Student: The target is a biotin attachment protein from Burkholderiales, possibly just one domain of it: MKSICAIVSGRVIQCLRLEGDQVQPGDEVLKIESMKMEIPVETEISGCIAKWLVKEGDDVQEGQVVAELS

The starting antibody Fv, with each chain numbered sequentially, is: VH: QVQLQQSGPDVVRPGVSVKISCKGSGYDFSRSAIHWVKQSHAKSLEWIGVINVFLDLIKYNQKFKGKAAITVDKSSSTAYLELARLTSEDSAIYYCASADTYHDSEYWGQGTSVTVSS VL: DIVLTQSPATLSVTPGDSVSLSCRASQTVYDLLHWYQQKSHESPRLLIKYATTLESGIPSRFSGSGSGTDFTLSINSVETEDFGMYFCQQFGSSPRTFGAGTKLELK

Backbone model:
Amino acid sequence: MKSICAIVSGRVIQCLRLEGDQVQPGDEVLKIESMKMEIPVETEISGCIAKWLVKEGDDVQEGQVVAELS
Amino acid sequence: QVQLQQSGPDVVRPGVSVKISCKGSGYDFSRSAIHWVKQSHAKSLEWIGVINVFLDLIKYNQKFKGKAAITVDKSSSTAYLELARLTSEDSAIYYCASADTYHDSEYWGQGTSVTVSS
Amino acid sequence: DIVLTQSPATLSVTPGDSVSLSCRASQTVYDLLHWYQQKSHESPRLLIKYATTLESGIPSRFSGSGSGTDFTLSINSVETEDFGMYFCQQFGSSPRTFGAGTKLELK
């Protein structure tokens, strides 16, 4: 299974892509607030966003899977 | 005990630069973000910018681009704020503040007074 | 930039009074707002995180409420050590901004 993980612990402030969107390495897909800093999460792999596992306002842990790709 | 120790006060002439240090101890500095804040008077707090030490990511308030430069020396657990081409408007107290993802808390340095005298 | 408007500018009270301090944002900052206390000649001290969460070591007489654009810091039974400046800071949008503060002083 291909997936995208949070790079820091924090709060999801914005999902930048919709389910069904095609993404490529380097695309920003999620913004996390951590340490009063807006931190973008980029995908490292190509794929289609199949499922978001988190939503805006959720707390996430570093390394937590936030999206599944197809 | 977490501590942020800032460098001592500076009195400088207009047009020169100053470099303020902020040394962290008692916590994992390498996993933190260091914010810098300017206070010109009791009611005037301005956010200058932040450096995430772990991600090597720096963000500036647009107002301070070209005035402020934020750097870090990881080996000494020290962050720096350099202020360039000083004018009297730069006279203020400058604070560093450290945020850590695991403590969900903040620690503030004691402040560094910068006075630009003509 | 998001403007944070704090009111009142000054609040004169007697120890034992209960007070509320207001912070209003020019646009939503969700719950991405902290409250700070600053006493004369001291660094700011974090009181309330994410609008409502009491910082460790802060007395339980302090509390925060609100979200979006309207936020309140409440002090239940003010003590003499509570006098000083209170600031809100938002980090929901860049740049991070502070309110101009409310001064809590002895009546």
């Amino acid at each position: 299974m291909k997936s995208i993980c949070a790079i820091v612990s924090g709060r999801v402030i914005q999902c930048l892509r919709l389910e069904g969107d095609q993404v490529q390495p380097g695309d920003e897909v999620l913004k996390i607030e951590s340490m009063k800093m807006e931190i973008p999460v980029e995908t490292e792999i190509s794929g289609c966003i199949a499922k978001w596992l988190v939503k805006e306002g959720d707390d996430v842990q570093e390394g937590q899977v936030v999206a599944e790709l197809s | 005990q977490v501590q942020l120790q800032q460098s001592g006060p500076d009195v400088v002439r207009p047009g020169v630069s100053v470099k303020i240090s902020c040394k962290g101890s008692g916590y994992d500095f390498s996993r933190s973000a260091i914010h810098w804040v300017k206070q010109s008077h009791a009611k005037s707090l301005e956010w200058i910018g932040v450096i995430n030490v772990f991600l090597d990511l720096i963000k500036y308030n647009q107002k301070f681009k070209g005035k402020a430069a934020i750097t870090v020396d990881k080996s000494s657990s020290t962050a720096y704020l350099e202020l360039a081409r000083l004018t009297s408007e730069d006279s203020a107290i400058y604070y560093c503040a450290s945020a850590d993802t695991y403590h969900d808390s903040e620690y503030w340095g004691q402040g560094t007074s910068v006075t630009v005298s003509s | 930039d998001i403007v944070l408007t704090q009111s009142p500018a000054t609040l004169s009270v007697t120890p034992g009074d209960s007070v509320s301090l207001s912070c209003r944002a020019s646009q939503t900052v969700y719950d991405l707002l902290h409250w700070y206390q600053q006493k004369s000649h001291e660094s700011p001290r974090l009181l309330i995180k994410y609008a409502t969460t009491l910082e460790s070591g802060i007395p339980s007489r302090f509390s925060g409420s609100g979200s979006g654009t309207d936020f309140t810091l409440s002090i239940n039974s003010v003590e003499t050590e509570d006098f000083g400046m209170y600031f809100c800071q938002q980090f929901g949008s860049s740049p991070r901004t502070f309110g101009a503060g409310t001064k809590l002083e002895l009546k």

How does it sit?

Tutor: Every structure and binding effect here is computed, and none is measured. The antibody surrounds the target's Met35, Lys36 and Met37. Heavy Ala33, Ala99 and Thr101 lie against Met35, whose backbone hydrogen-bonds to heavy His35, while heavy Val50, Asn52, Leu57 and Lys59 cover Met37.

Target Lys36 forms a salt bridge with heavy Glu106 and hydrogen bonds with light Tyr36, Gln89 and, through its backbone, Arg96. Light Leu32, Tyr50 and Phe91 meet target Glu33. Two more salt bridges join heavy Arg31 to target Glu62 and light Asp31 to target Arg11.

Student: What happens in the first round, with heavy p.Ala99Trp and light p.Phe91Trp?

Tutor: Computed binding goes down sharply. Ala99 sits against target Met35, and Phe91 against Glu33 and Lys36, but the variant has no reliable pose. Two bulky indoles may crowd the centre, though neither can be blamed individually.

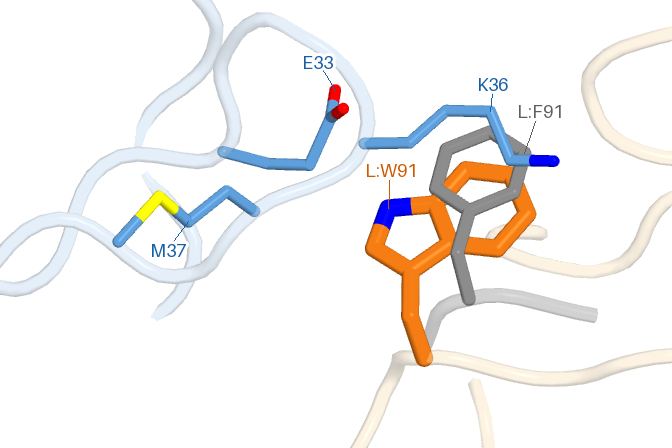
Light p.Phe91Trp near target Glu33, Lys36 and Met37, with the old side chain gray, the new one orange and target residues blue. Throughout, dashed lines are the polar contacts of just the one model drawn; the discussion ignores those that don't recur across predictions.

Student: What about light p.Asp31Gln?

Tutor: It is a large predicted loss, with no dependable placement. Neutral glutamine cannot reproduce aspartate's salt bridge to target Arg11, which suggests that the negative charge matters.

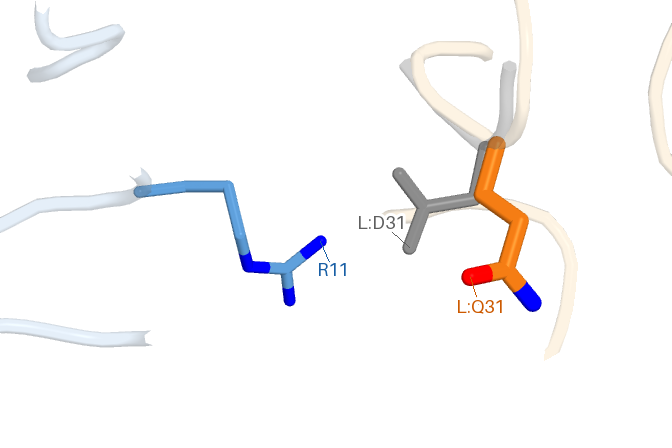
Light p.Asp31Gln laid onto the earlier design's pose, beside target Arg11.

Student: And light p.Phe91Tyr?

Tutor: The predicted effect is negative. Tyrosine keeps the packing on target Glu33 and Lys36 and adds a hydrogen bond to Glu33. Heavy Phe54 and Leu55 also reach target Val8, and Phe54 touches Met35. However, heavy His35 loses its hold on Met35 and Lys36, and heavy Leu57 leaves Met37. The hydroxyl seems to shift the fit, trading away central contacts.

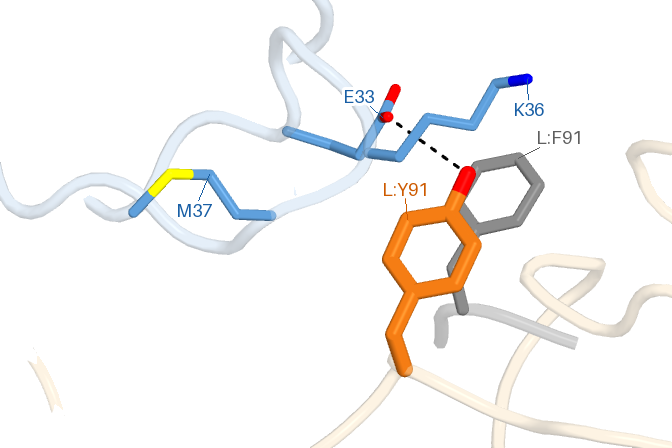
Light p.Phe91Tyr with target Glu33, Lys36 and Met37.

Student: How do heavy p.Ser32Thr and p.Val50Phe fare together?

Tutor: The pair is far inferior by the score. Ser32 only grazes target Met35, while Val50 rests against Met37. A phenyl ring might not fit there, but the mutations come together and the new pose is too uncertain to tell.

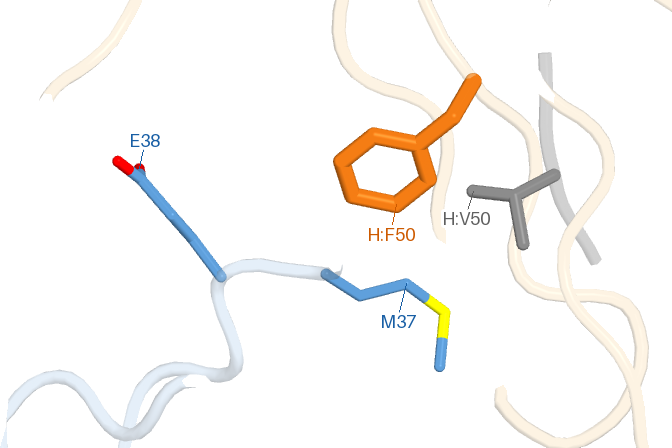
Heavy p.Val50Phe near target Met37 and Glu38.

Student: What of light p.Asp31Gly with light p.Phe91Leu?

Tutor: Computed binding drops steeply, and no convincing pose emerges. Glycine removes the charge facing target Arg11, and leucine removes the flat ring against Glu33 and Lys36. Losing the charge could be enough, as the glutamine round suggests, so leucine's share is unknown.

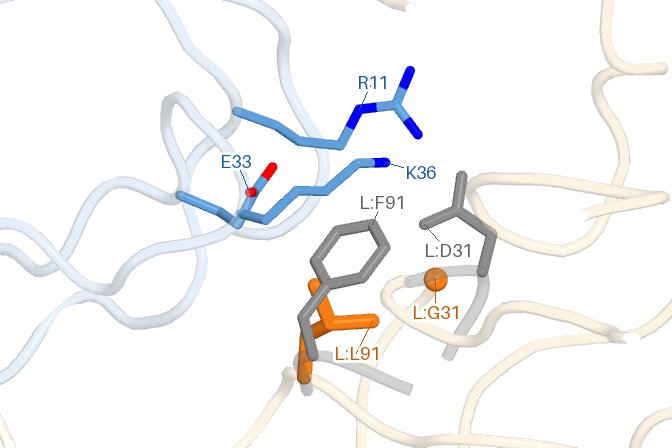
Light p.Phe91Leu and p.Asp31Gly with target Arg11, Glu33 and Lys36.

Student: What does heavy p.Arg31Met do?

Tutor: It brings a predicted loss. Methionine is long and flexible like arginine, but has no charge to pair with target Glu62. The variant's placement is uncertain, and the missing salt bridge is a plausible cause.

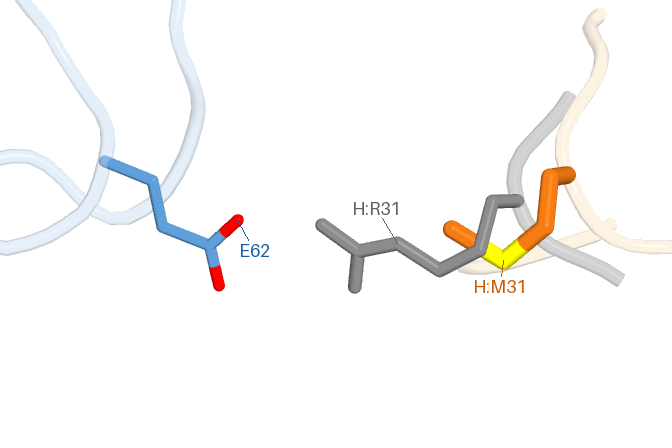
Heavy p.Arg31Met beside target Glu62.

Student: And its neighbour, heavy p.Ser30Thr?

Tutor: Computed binding is essentially unchanged. Neither residue touches the target consistently, so the added methyl probably has little to act on. The starting design remains the best design so far.

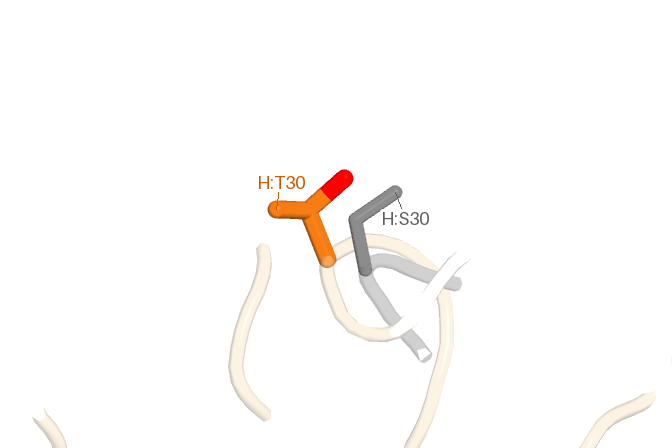
Heavy p.Ser30Thr, with no target residue close enough to be drawn.

Student: What comes of heavy p.Asn52Arg and p.Tyr102Asn?

Tutor: The predicted effect is strongly negative, leaving no trustworthy pose. Asn52 lies against target Met37, where a long, charged arginine may fit poorly. Tyr102 has no lasting target contact, but losing its ring could alter its loop, so the cause stays open.

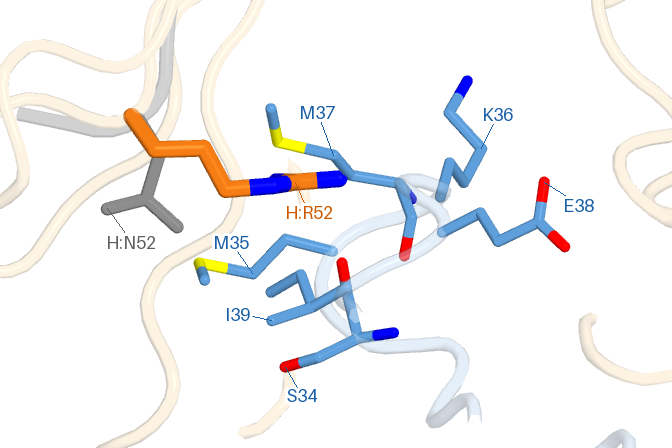
Heavy p.Asn52Arg laid onto the earlier design's pose, near the target stretch from Ser34 to Ile39.

Student: How about heavy p.Asp56Asn with light p.Leu32Tyr?

Tutor: That combination gives a large predicted loss. Asp56 makes no regular contact with the target, while Leu32 leans on Glu33. The variant cannot be placed with confidence, and the contacts do not reveal whether the lost charge or the added phenol is responsible.

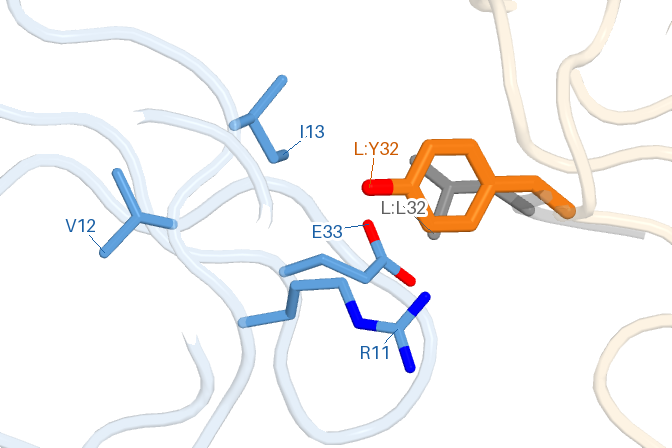
Light p.Leu32Tyr near target Arg11, Val12, Ile13 and Glu33.

Student: What does heavy p.Ala99Val do?

Tutor: Computed binding goes up, making this the best design so far. Valine keeps alanine's contact with target Met35, and its two methyls probably fill the space more snugly, whereas the earlier tryptophan may have overfilled it. Heavy Leu55 now touches target Ile7, heavy Lys59 hydrogen-bonds to the Glu38 backbone, and heavy Tyr102 to Glu62. Light Gln89 loses its packing on Lys36 but keeps its hydrogen bond.

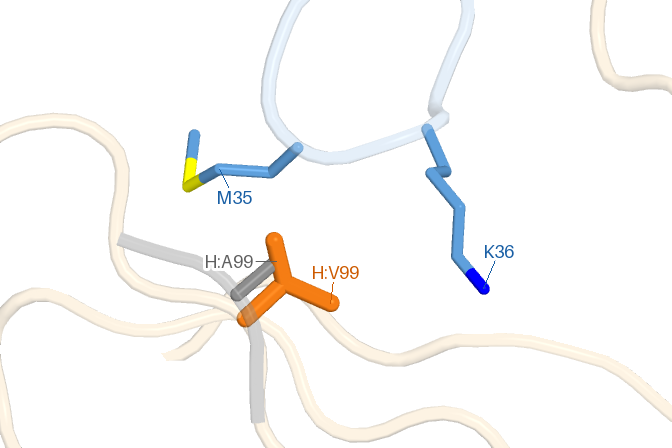
Heavy p.Ala99Val with target Met35 and Lys36.

Student: With Val99 carried forward, what about light p.Gln89Ala?

Tutor: It is inferior by the score. Alanine cannot make glutamine's hydrogen bond to target Lys36. Light His34 and Arg96 gain packing on that lysine, but Arg96 loses its bond to the backbone, and heavy Tyr102 lets go of target Glu62. Packing appears to be a poor substitute for polar partners around Lys36.

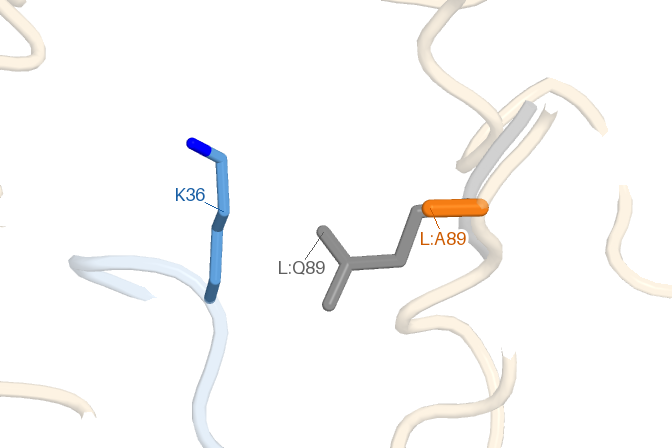
Light p.Gln89Ala beside target Lys36.

Student: And heavy p.Glu106Val with light p.Tyr50Arg?

Tutor: Computed binding falls a long way, with no credible pose. Valine removes the salt bridge to target Lys36, potentially leaving an enclosed charge unbalanced. Arginine replaces a hydrogen-bond partner of target Glu33 and could in principle pair with it, but the two effects cannot be separated.

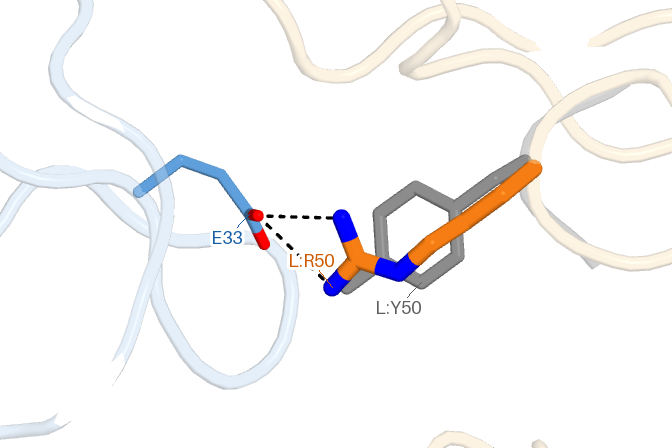
Light p.Tyr50Arg beside target Glu33.

Student: What follows from light p.Leu32Phe and p.Arg96Asn?

Tutor: A predicted gain, and both join Val99 in the best design so far. Where leucine touches only target Glu33, phenylalanine spans Arg11, Ile13 and Glu33. Asn96 keeps the hydrogen bond to the Lys36 backbone without placing a positive charge near that lysine. Heavy Lys59, light Tyr50 and light Gln89 also gain packing on Met37, Glu33 and Lys36, respectively.

Either mutation could be helping. The earlier loss with tyrosine at light 32 might reflect its hydroxyl or its companion mutation.

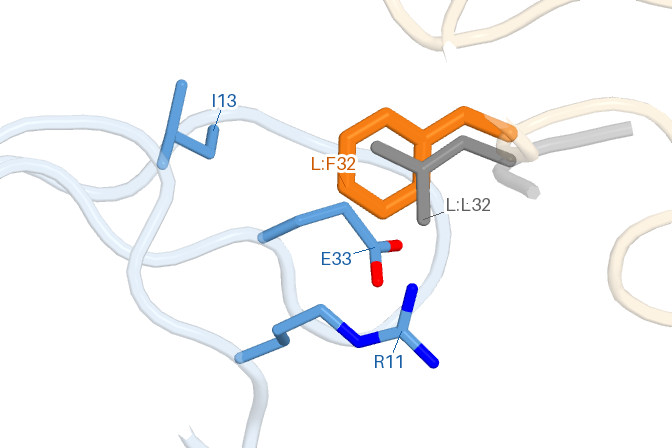
Light p.Leu32Phe with target Arg11, Ile13 and Glu33.

Student: How does that design respond to heavy p.Thr101Glu and light p.Asn96Leu?

Tutor: The predicted effect is negative. Glu101 stays against target Met35 and swaps threonine's hydrogen bond to Ser34 for one to the Ser9 backbone, but sits near the like-charged Glu62. Leu96 loses the bond to the Lys36 backbone and hardly reaches that residue. The bonds from heavy Lys59 and Tyr102 disappear too, as does light Gln89's packing. Repulsion and lost hydrogen bonds may both contribute.

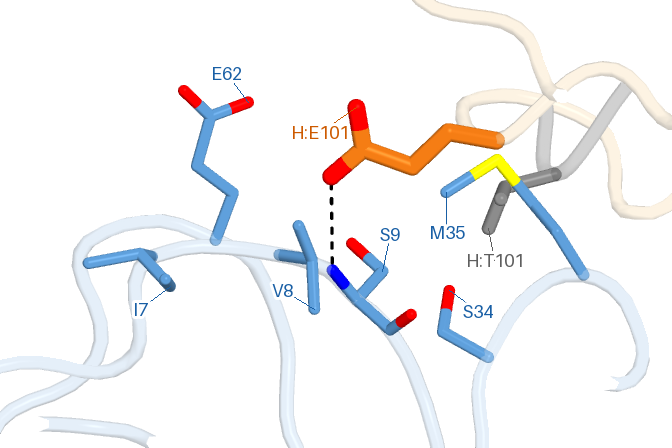
Heavy p.Thr101Glu near target Ser9, Ser34, Met35 and Glu62.

Student: And heavy p.Asp104Gln?

Tutor: The predicted effect is about neutral, so it is not kept. Aspartate has no stable target contact, whereas glutamine hydrogen-bonds to the Met35 backbone. Heavy Tyr102 loses its bond to target Glu62, perhaps cancelling the benefit.

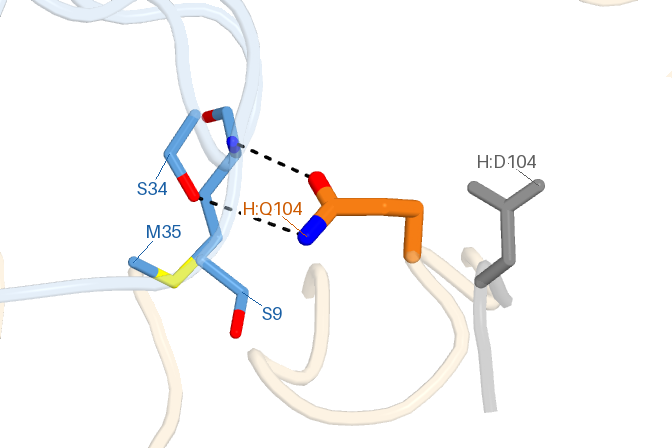
Heavy p.Asp104Gln near target Ser9, Ser34 and Met35.

Student: Which design comes out best overall?

Tutor: The one carrying heavy p.Ala99Val with light p.Leu32Phe and p.Arg96Asn. Its predicted binding is far above the start, with moderate confidence in the interface. Its sequence is: VH: QVQLQQSGPDVVRPGVSVKISCKGSGYDFSRSAIHWVKQSHAKSLEWIGVINVFLDLIKYNQKFKGKAAITVDKSSSTAYLELARLTSEDSAIYYCASVDTYHDSEYWGQGTSVTVSS VL: DIVLTQSPATLSVTPGDSVSLSCRASQTVYDFLHWYQQKSHESPRLLIKYATTLESGIPSRFSGSGSGTDFTLSINSVETEDFGMYFCQQFGSSPNTFGAGTKLELK

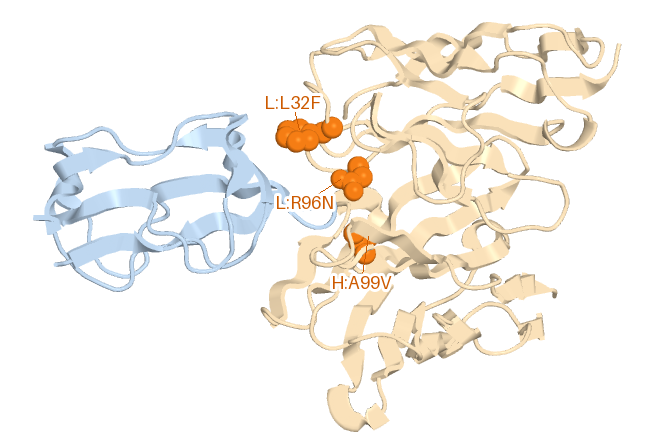
The whole final complex, with the target pale blue, the binder pale orange and side chains that differ from the start as orange spheres.

Student: So what does this target want from a binder?

Tutor: The predictions favor a close fit around its two methionines and polar partners for the lysine between them. Target Met35 suits a compact hydrophobic residue, valine, at heavy 99, alongside Ala33, His35 and Thr101. Met37 stays covered by heavy Val50, Asn52, Leu57 and Lys59. Lys36 is served by a negative charge at heavy 106 and hydrogen bonds from light Tyr36, Gln89 and Asn96.

Further out, they favor an acid at light 31 for target Arg11 and a base at heavy 31 for Glu62. Phenylalanine at light 91 is preferred to tyrosine, and the best design has another at light 32, spanning target Arg11, Ile13 and Glu33.

They argue against neutralizing those salt bridges or removing Lys36's polar partners. Much larger residues at heavy 50, 52 or 99, or an acid at heavy 101 near target Glu62, also look risky, though that evidence comes only from paired mutations. An extra hydrogen bond is not worth pursuing if it displaces the central contacts.